A nanobody against D-malate degradation protein R

The surface that this nanobody covered on D-malate degradation protein R, from Pseudomonadota, was made mostly of helices and loops. Its middle offered nonpolar side chains and exposed backbone, with charged residues nearby. All structures and binding effects described here were computed, not measured, and may be mistaken.

Target sequence: MTQWPEVDADVSFSDDYSDLVRDGIDVAIRVGGSDDSRLVRRVLAPHRLITCAAPDYLARHGAPAKPEALGDHETLVFSHQGLPAPWRYRVNGQLHEQPVRGRMRFNNVEALRDAAIAGAGLCQVGAFLVGKQIAAGTLVPVLERYCRPGPPICAVYPSRRHLSPR

Starting nanobody: QVQLVESGGGLVQAGGSLRLSCAASGFTVSSGSMWWYRQAPGKEREWVAAIMNDGDRTWYADSVKGRFTISRDNAKNTVYLQMNSLKPEDTAVYYCNVYRLVSEDDYGSYWGQGTQVTVSA

In silico complex, binder last:
């Protein structure tokens, strides 16, 4: 199984080709992919990281104008195994990793999103986690011009040669 | 195809009023959250006002609260920003925006071309 340390969530994959076959699972959906030659990877969608906050938070604190302004904001930090990662942006075509000071740390991305909806601060999460909230107006994207693509969302499944007959 | 066209900008003296319009096509204005942003020369685009897709909740930046009112006319498929007691610091290009789902779990962001508001002292 492949580790994906550049994804800001706790996305670590234990292999397993054996688990897919043993459990009768035809397809797994994953962020990023695997180089396991027994598995087929097909890109389904781009994945992008969105910085967002509730309208109430922004009314009280304003929106950050640049990634460097995040130090003046409450940043809701996802932390898996105790090591928070910097937030990632594209600045002038280049990767920019912005350190964030998170007083609130979360090990669950849904809880982090719910805290952002409640107006506790900014979050940076995959668009799929917040797309409905942004369309409804309960979260607002900020720093959109600095958004960069994340690893793609992929379907991962055993090759035809290795599938169990059923 | 989603299209937003702002109008109603212009030159006005401080203390005056303007009403901006955002005419929408390719979607209905009640189906998504509708937003006004502005960008002053040399500054980043900033949030001004919003009206939620549930019909009636509105939000305002502190700098405009009490002076600006966002509203929606579903029959005309148009969103308005009524701007009263205008100040020179309100001078900016004003943009209309909608966020809409482009798939079950992902959204798109759509912007108009903007309309210039200039407030003279």
């Amino acid at each position: 199984m492949t580790q994906w340390p550049e994804v800001d969530a706790d996305v670590s994959f234990s292999d397993d080709y054996s688990d897919l076959v043993r459990d009768g699972i035809d397809v797994a959906i994953r962020v990023g992919g695997s180089d396991d030659s027994r598995l087929v990877r097909r890109v389904l969608a781009p994945h992008r990281l969105i910085t967002c906050a509730a309208p109430d938070y922004l009314a009280r604190h304003g929106a950050p104008a640049k990634p460097e302004a995040l130090g003046d904001h409450e940043t809701l930090v996802f932390s898996h195994q105790g090591l928070p990662a910097p937030w990632r942006y594209r600045v002038n075509g280049q990767l920019h990793e912005q350190p964030v000071r998170g007083r609130m740390r979360f090990n669950n991305v849904e809880a982090l999103r719910d805290a952002a909806i409640a107006g506790a601060g900014l979050c940076q999460v995959g668009a799929f986690l917040v797309g409905k909230q942004i369309a409804a107006g309960t979260l607002v994207p900020v720093l959109e011009r600095y958004c960069r693509p994340g690893p793609p969302i992929c379907a991962v499944y055993p090759s035809r040669r290795h599938l169990s007959p059923r | 195809q989603v299209q937003l066209v702002e109008s109603g900008g212009g030159l006005v003296q401080a203390g005056g009023s303007l009403r901006l319009s955002c005419a929408a096509s390719g979607f209905t204005v009640s189906s998504g959250s509708m937003w006004w942003y502005r960008q002053a020369p040399g500054k980043e685009r900033e949030w001004v006002a919003a009206i939620m897709n549930d019909g009636d909740r509105t939000w305002y930046a502190d700098s405009v609260k009490g002076r600006f009112t966002i509203s929606r006319d579903n029959a005309k498929n148009t969103v308005y920003l009524q701007m009263n007691s205008l100040k020179p610091e309100d001078t900016a290009v004003y943009y209309c925006n909608v966020y809409r789902l482009v798939s079950e779990d992902d959204y798109g962001s759509y912007w108009g071309q903007g309309t210039q508001v200039t407030v003279s002292a």

Numbering runs sequentially along each chain, not by an antibody scheme. At the start, the binder's third loop, CDR3, covered target Ile134 and Pro141 and reached Arg48. CDR1 and CDR2 lay around target Gly137, while framework Glu44 paired with target Arg145. Each variant was built on the best design so far, called the template, and compared with it. All substitutions were in the binder.

The first variant combined Tyr99Asp and Asp105Tyr in CDR3, where Tyr99 had rested against target Ile134 and Pro141, and Asp105 against Phe128. By the model, it was far less likely to bind, and it could not be placed reliably. A charge facing nonpolar residues was a plausible cause, although either substitution could have been responsible.

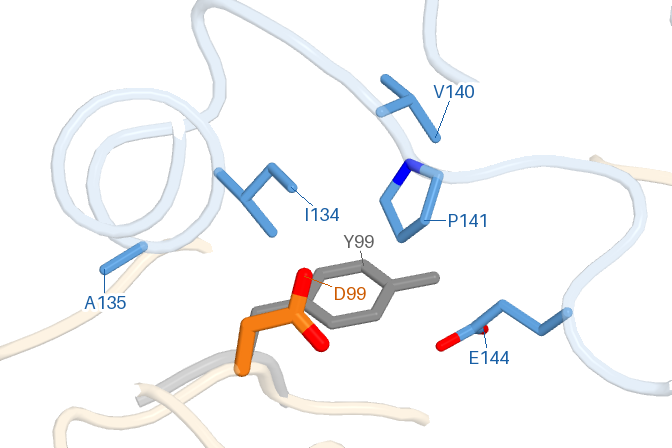
Tyr99Asp is overlaid on the template's pose near target Ile134, Val140 and Pro141, with the old side chain gray, the new one orange and target residues blue. These views use one predicted model apiece and draw its polar contacts as dashes; the text follows the consensus of the predictions, so the two can differ.

Leu101Val shortened a CDR3 side chain that lay against target Gly131, Lys132 and Ala135. This was predicted to be very harmful, and no dependable complex emerged. Valine branches closer to the backbone and may have been unable to reach across this helix.

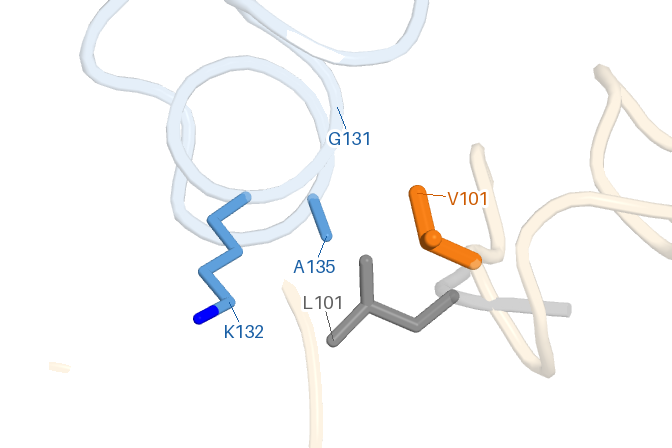
Leu101Val is overlaid on the template's pose beside target Gly131, Lys132 and Ala135.

Ser103Gly altered a CDR3 residue with no lasting target contact. The model rated the variant more likely to bind, and it became the template. Glycine made no steady contact either, so the gain may have come from letting the loop bend more easily.

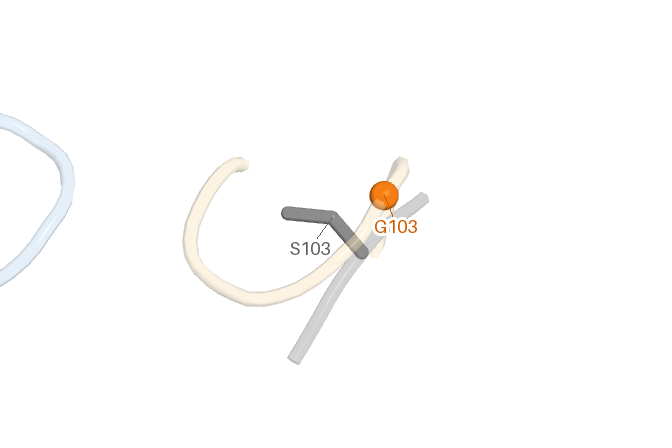
Ser103Gly is shown, with no target residue near enough to draw.

Asp56Gly removed a charge from the binder's CDR2, also at a position without steady contact. It was predicted to be helpful and was carried forward with Gly103. The glycine gained no target partner, leaving the benefit unexplained by contacts.

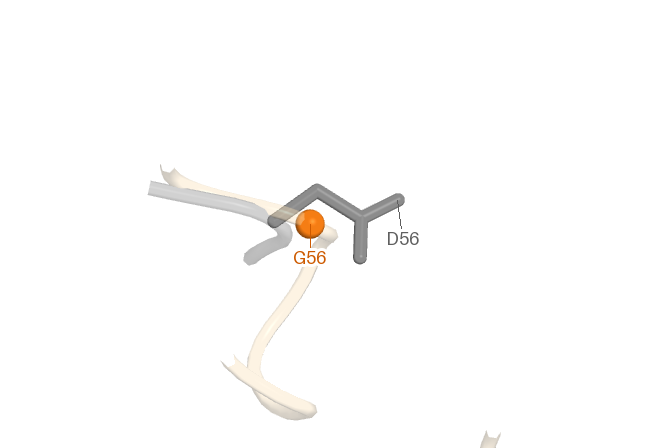
Binder Asp56Gly is shown, with no target residue within drawing range.

Trp59Ser in CDR2 was paired with Arg100Ile in CDR3. Trp59 had leaned on target Pro55, while Arg100 only grazed Ala135. The pair was much less likely to bind, by the model, and had no trustworthy placement. Aromatic rings stack well on proline, so losing tryptophan may have mattered, but neither substitution was tested alone.

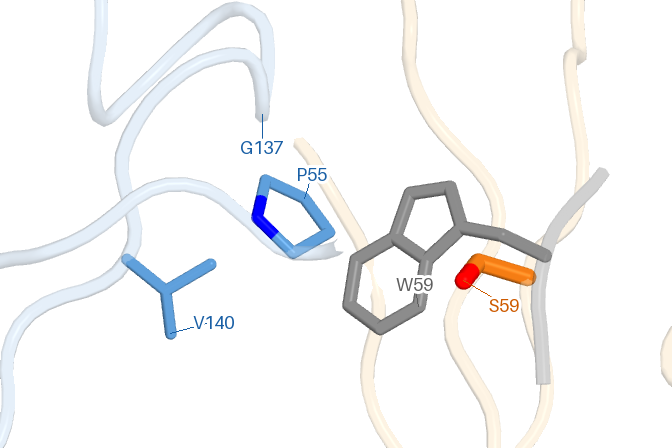
Trp59Ser is shown near target Pro55, Gly137 and Val140.

Tyr99Ser and Asp106Ile replaced, respectively, the CDR3 ring over target Ile134 and Pro141 and the acid that formed a salt bridge with target Arg48. The predicted harm was large, and the binding arrangement became uncertain. Lost nonpolar cover, lost charge pairing or both could account for it.

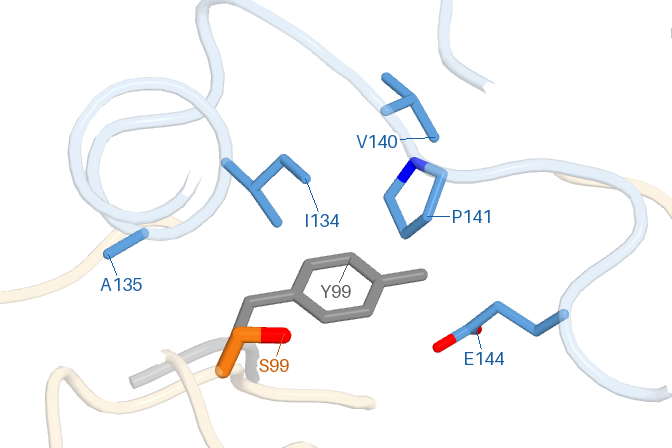
Tyr99Ser is overlaid on the template's pose near target Ile134, Val140 and Pro141.

Ser33Gly removed a CDR1 hydroxyl that hydrogen-bonded to the backbone of target Ala136. The variant was less likely to bind, by the model. Glycine only brushed target Ala135 and Ala136, suggesting that the hydroxyl had been a useful partner for exposed backbone.

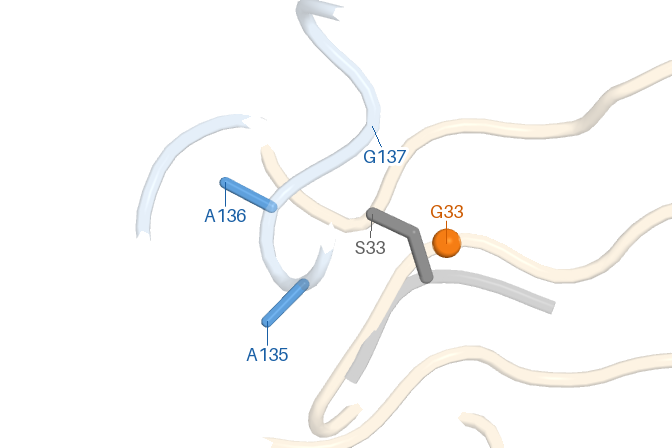
Ser33Gly is shown beside target Ala135, Ala136 and Gly137.

Trp35Arg in CDR1 came with Tyr107Leu in CDR3. Trp35 had contacted target Val140. Tyr107 had nestled among target Ile50, Gly131, Ile134 and Pro141, with a hydrogen bond to Glu144 and a backbone hydrogen bond to Arg48. Together the substitutions were predicted to be very harmful, leaving no reliable complex. Each removed an aromatic group from nonpolar surroundings, and either might have been costly.

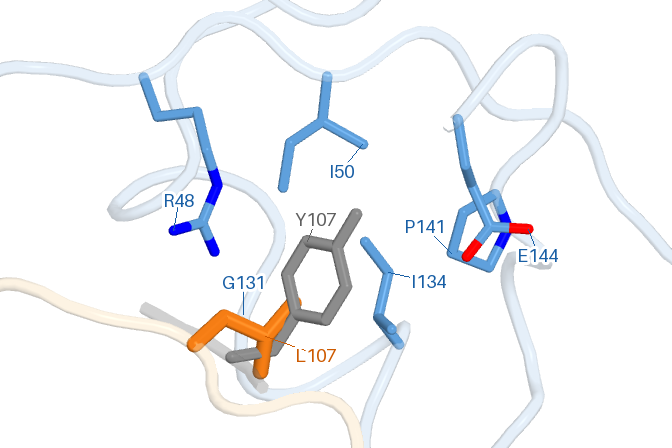
Tyr107Leu is shown among target Arg48, Ile50, Ile134, Pro141 and Glu144.

Ser109Arg changed a CDR3 residue that hydrogen-bonded to target Glu144. The model judged binding far less likely, even though arginine lay against Glu144 and formed a salt bridge with it. Binder Tyr107 lost its own bond to that glutamate, and binder Ser33 shifted from the backbone of target Ala136 to that of Ile134 and Ala135. Arginine may have displaced a more valuable interaction: a new salt bridge need not be a net gain.

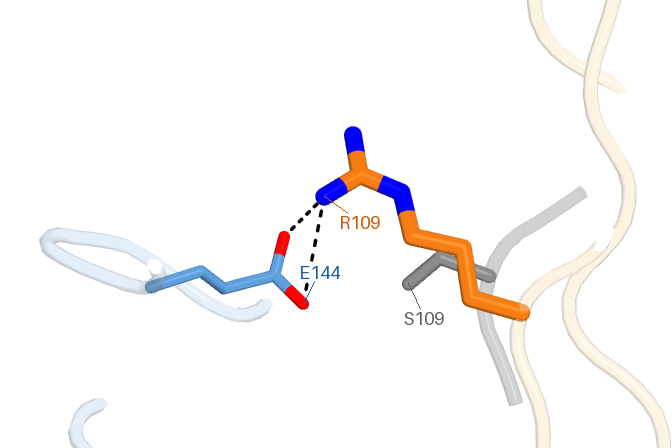
Ser109Arg is shown beside target Glu144.

Met52Trp in CDR2 was combined with Leu101Lys. Met52 had lightly touched target Pro55 and Gly137, and Leu101 had rested on Lys132 and Ala135. This combination was predicted to do great harm, and its position on the target was unresolved. Tryptophan may have crowded the interface, or the new lysine may have been repelled by target Lys132.

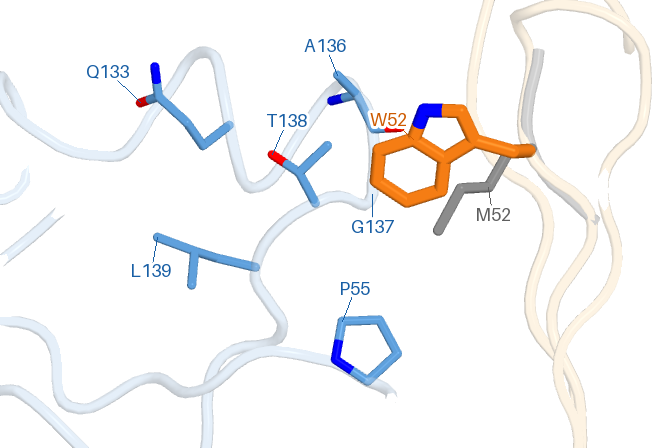
Met52Trp is overlaid on the template's pose near target Pro55, Ala136, Gly137 and Thr138.

Tyr107Thr exchanged the ring among target Ile50, Ile134 and Pro141 for a short side chain. By the model, binding became much less likely, with no credible placement. Threonine kept a hydroxyl but probably could neither fill the space nor reach target Glu144.

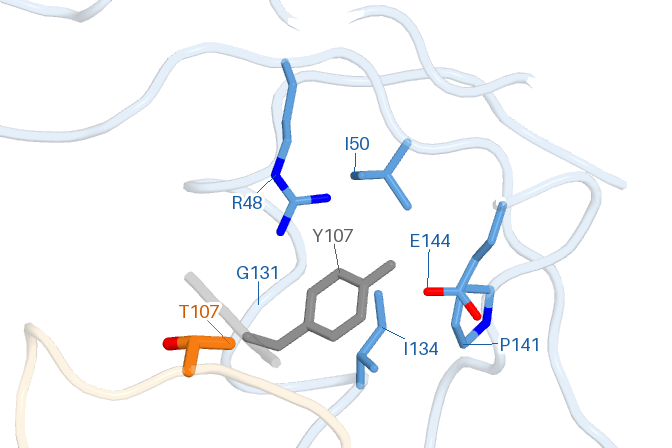
Tyr107Thr is overlaid on the template's pose among target Ile50, Ile134, Pro141 and Glu144.

Asp105Pro changed the CDR3 residue lying against target Phe128. It was predicted to be very harmful, and no new contacts could be assigned with confidence. Proline restricts the backbone and lacks an amide hydrogen, so it may have distorted the loop leading into binder Asp106 and Tyr107.

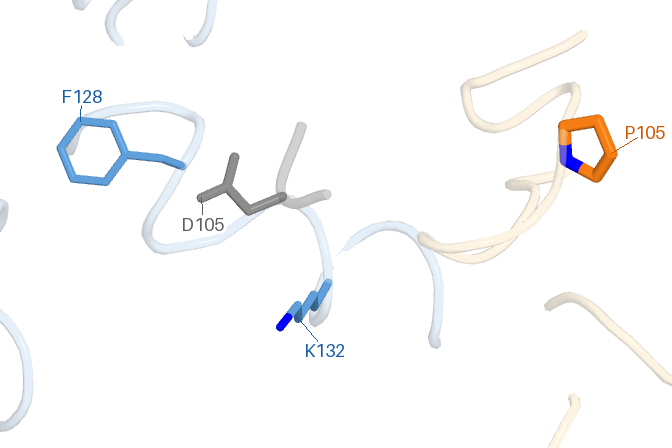
Asp105Pro is overlaid on the template's pose near target Phe128 and Lys132.

Tyr107Leu was then tried alone, replacing the tyrosine that spanned the target's nonpolar patch and bonded to Glu144. The model found it far less likely to bind and gave no settled arrangement. This substitution was therefore damaging even without Trp35Arg. Nonpolar character apparently could not replace tyrosine's flat ring and distant hydroxyl.

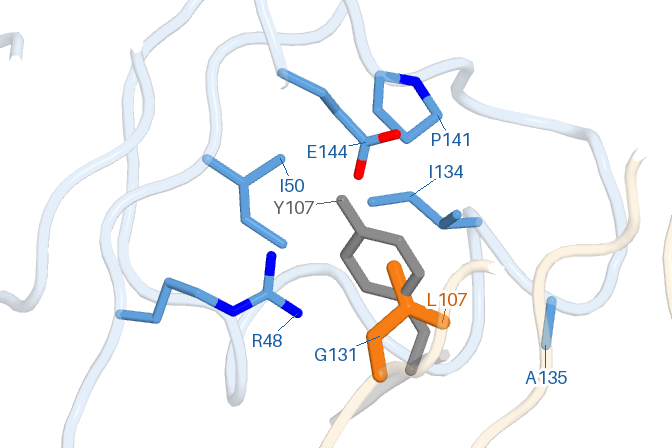
Tyr107Leu is shown among target Ile50, Gly131, Ile134, Pro141 and Glu144.

Glu104Gln, at a CDR3 residue that grazed target Lys132, was joined by Tyr107Glu, at the ring beside target Ile50 and Ile134. The prediction was strongly harmful, with no dependable complex. Burying an acid among nonpolar residues is usually costly, and the other Tyr107 variants pointed to the lost ring, although the share of Glu104Gln was unknown.

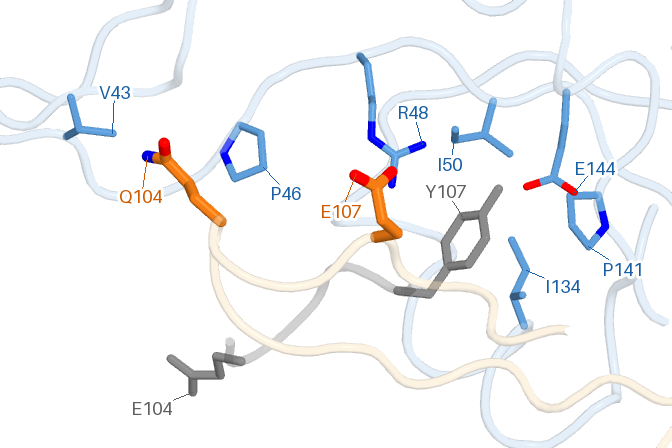
Tyr107Glu and Glu104Gln are overlaid on the template's pose, with target Arg48, Ile50, Ile134, Pro141 and Glu144.

Asp106Glu lengthened the acid paired with target Arg48 by one carbon. The variant was much less likely to bind, by the model, and could not be positioned with confidence. Since the charge was unchanged, the salt bridge or the loop probably depended on aspartate's shorter reach.

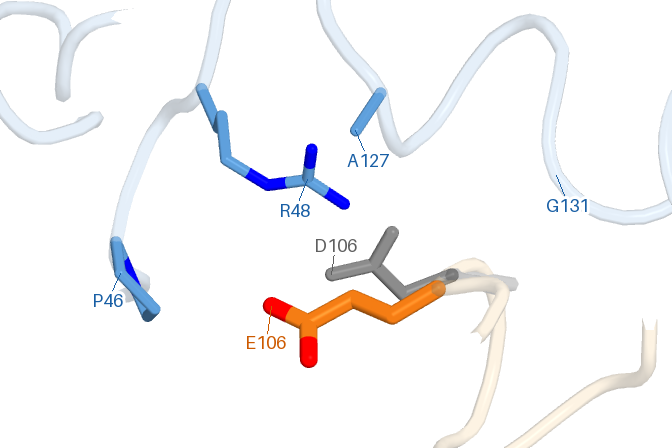
Asp106Glu is shown near target Pro46, Arg48, Ala127 and Gly131.

Met52Gly and Glu104Ser trimmed two side chains with only glancing contacts, the former to target Pro55 and Gly137 and the latter to Lys132. The pair was predicted to be very helpful, and both joined the template. Gly52 just brushed target Ala136, and Ser104 still grazed Lys132. Elsewhere, binder Trp35 gained contact with target Pro55, binder Ser33 traded its bond to target Ala136 for bonds to the backbone of Ile134 and Ala135, and binder Ser109 lost its bond to target Glu144. Removing bulk may have let the nanobody settle closer, but neither substitution could be credited alone. Ser33 had shifted similarly with Ser109Arg, so that shift did not guarantee a gain.

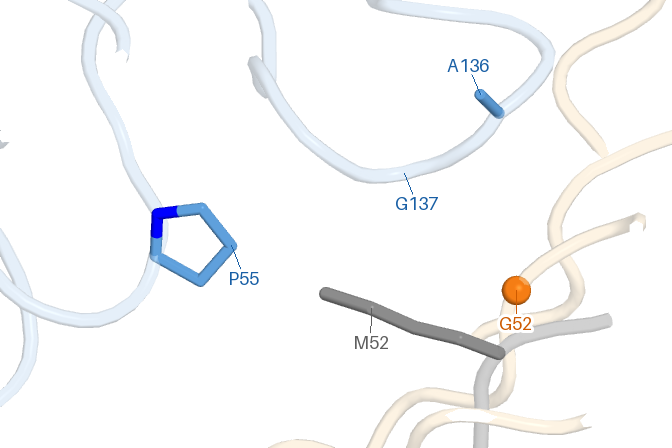
Met52Gly is shown near target Pro55, Ala136 and Gly137.

Gly32Ala added a methyl group to a CDR1 residue in faint contact with target Ala135. The model rated binding far less likely and found no reliable placement. There may have been no room for the methyl, or the loop may have needed a backbone shape that favors glycine.

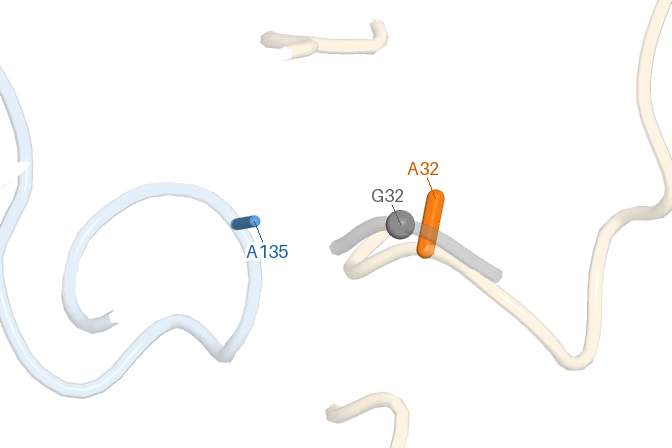
Gly32Ala is overlaid on the template's pose beside target Ala135.

The best design carried Met52Gly, Asp56Gly, Ser103Gly and Glu104Ser. By the model, it was far more likely to bind than the starting nanobody, and its interface was predicted with confidence.

Final nanobody: QVQLVESGGGLVQAGGSLRLSCAASGFTVSSGSMWWYRQAPGKEREWVAAIGNDGGRTWYADSVKGRFTISRDNAKNTVYLQMNSLKPEDTAVYYCNVYRLVGSDDYGSYWGQGTQVTVSA

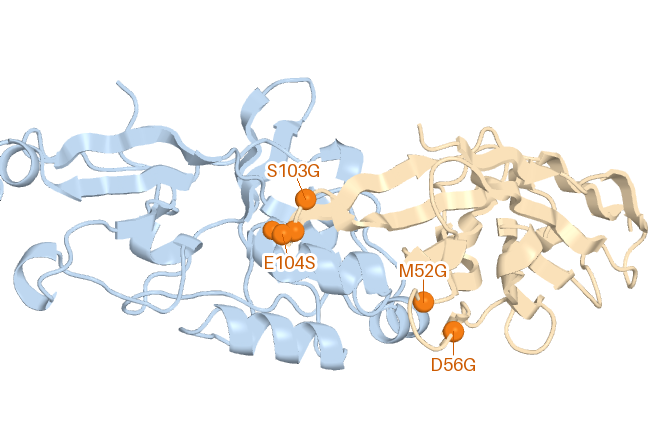
The final complex is shown with the target pale blue, the binder pale orange and the side chains that differ from the start as orange spheres.

The predictions favored a binder that covered the target's nonpolar patch around Ile134 and Pro141 with aromatic rings. The evidence was clearest for binder Tyr107, which also bonded to target Glu144, while Tyr99 was changed only in pairs. They also favored leucine at binder position 101 against the target helix, aspartate at 106 for target Arg48, and serine at 33 for the exposed target backbone. Binder Trp35, Trp47 and Trp59 gathered around target Pro55, although none was tested alone. Further untested contacts came from binder Asn53, bonded to the target backbone, and from binder Glu44 and Arg57, paired with target Arg145 and Asp56.

Around these anchors, the predictions preferred small binder residues: glycine at 32, 56 and 103, and glycine at 52 together with serine at 104. They disfavored removing the interface rings, placing proline at 105 or arginine at 109, and even modest changes in side-chain length at 101 and 106.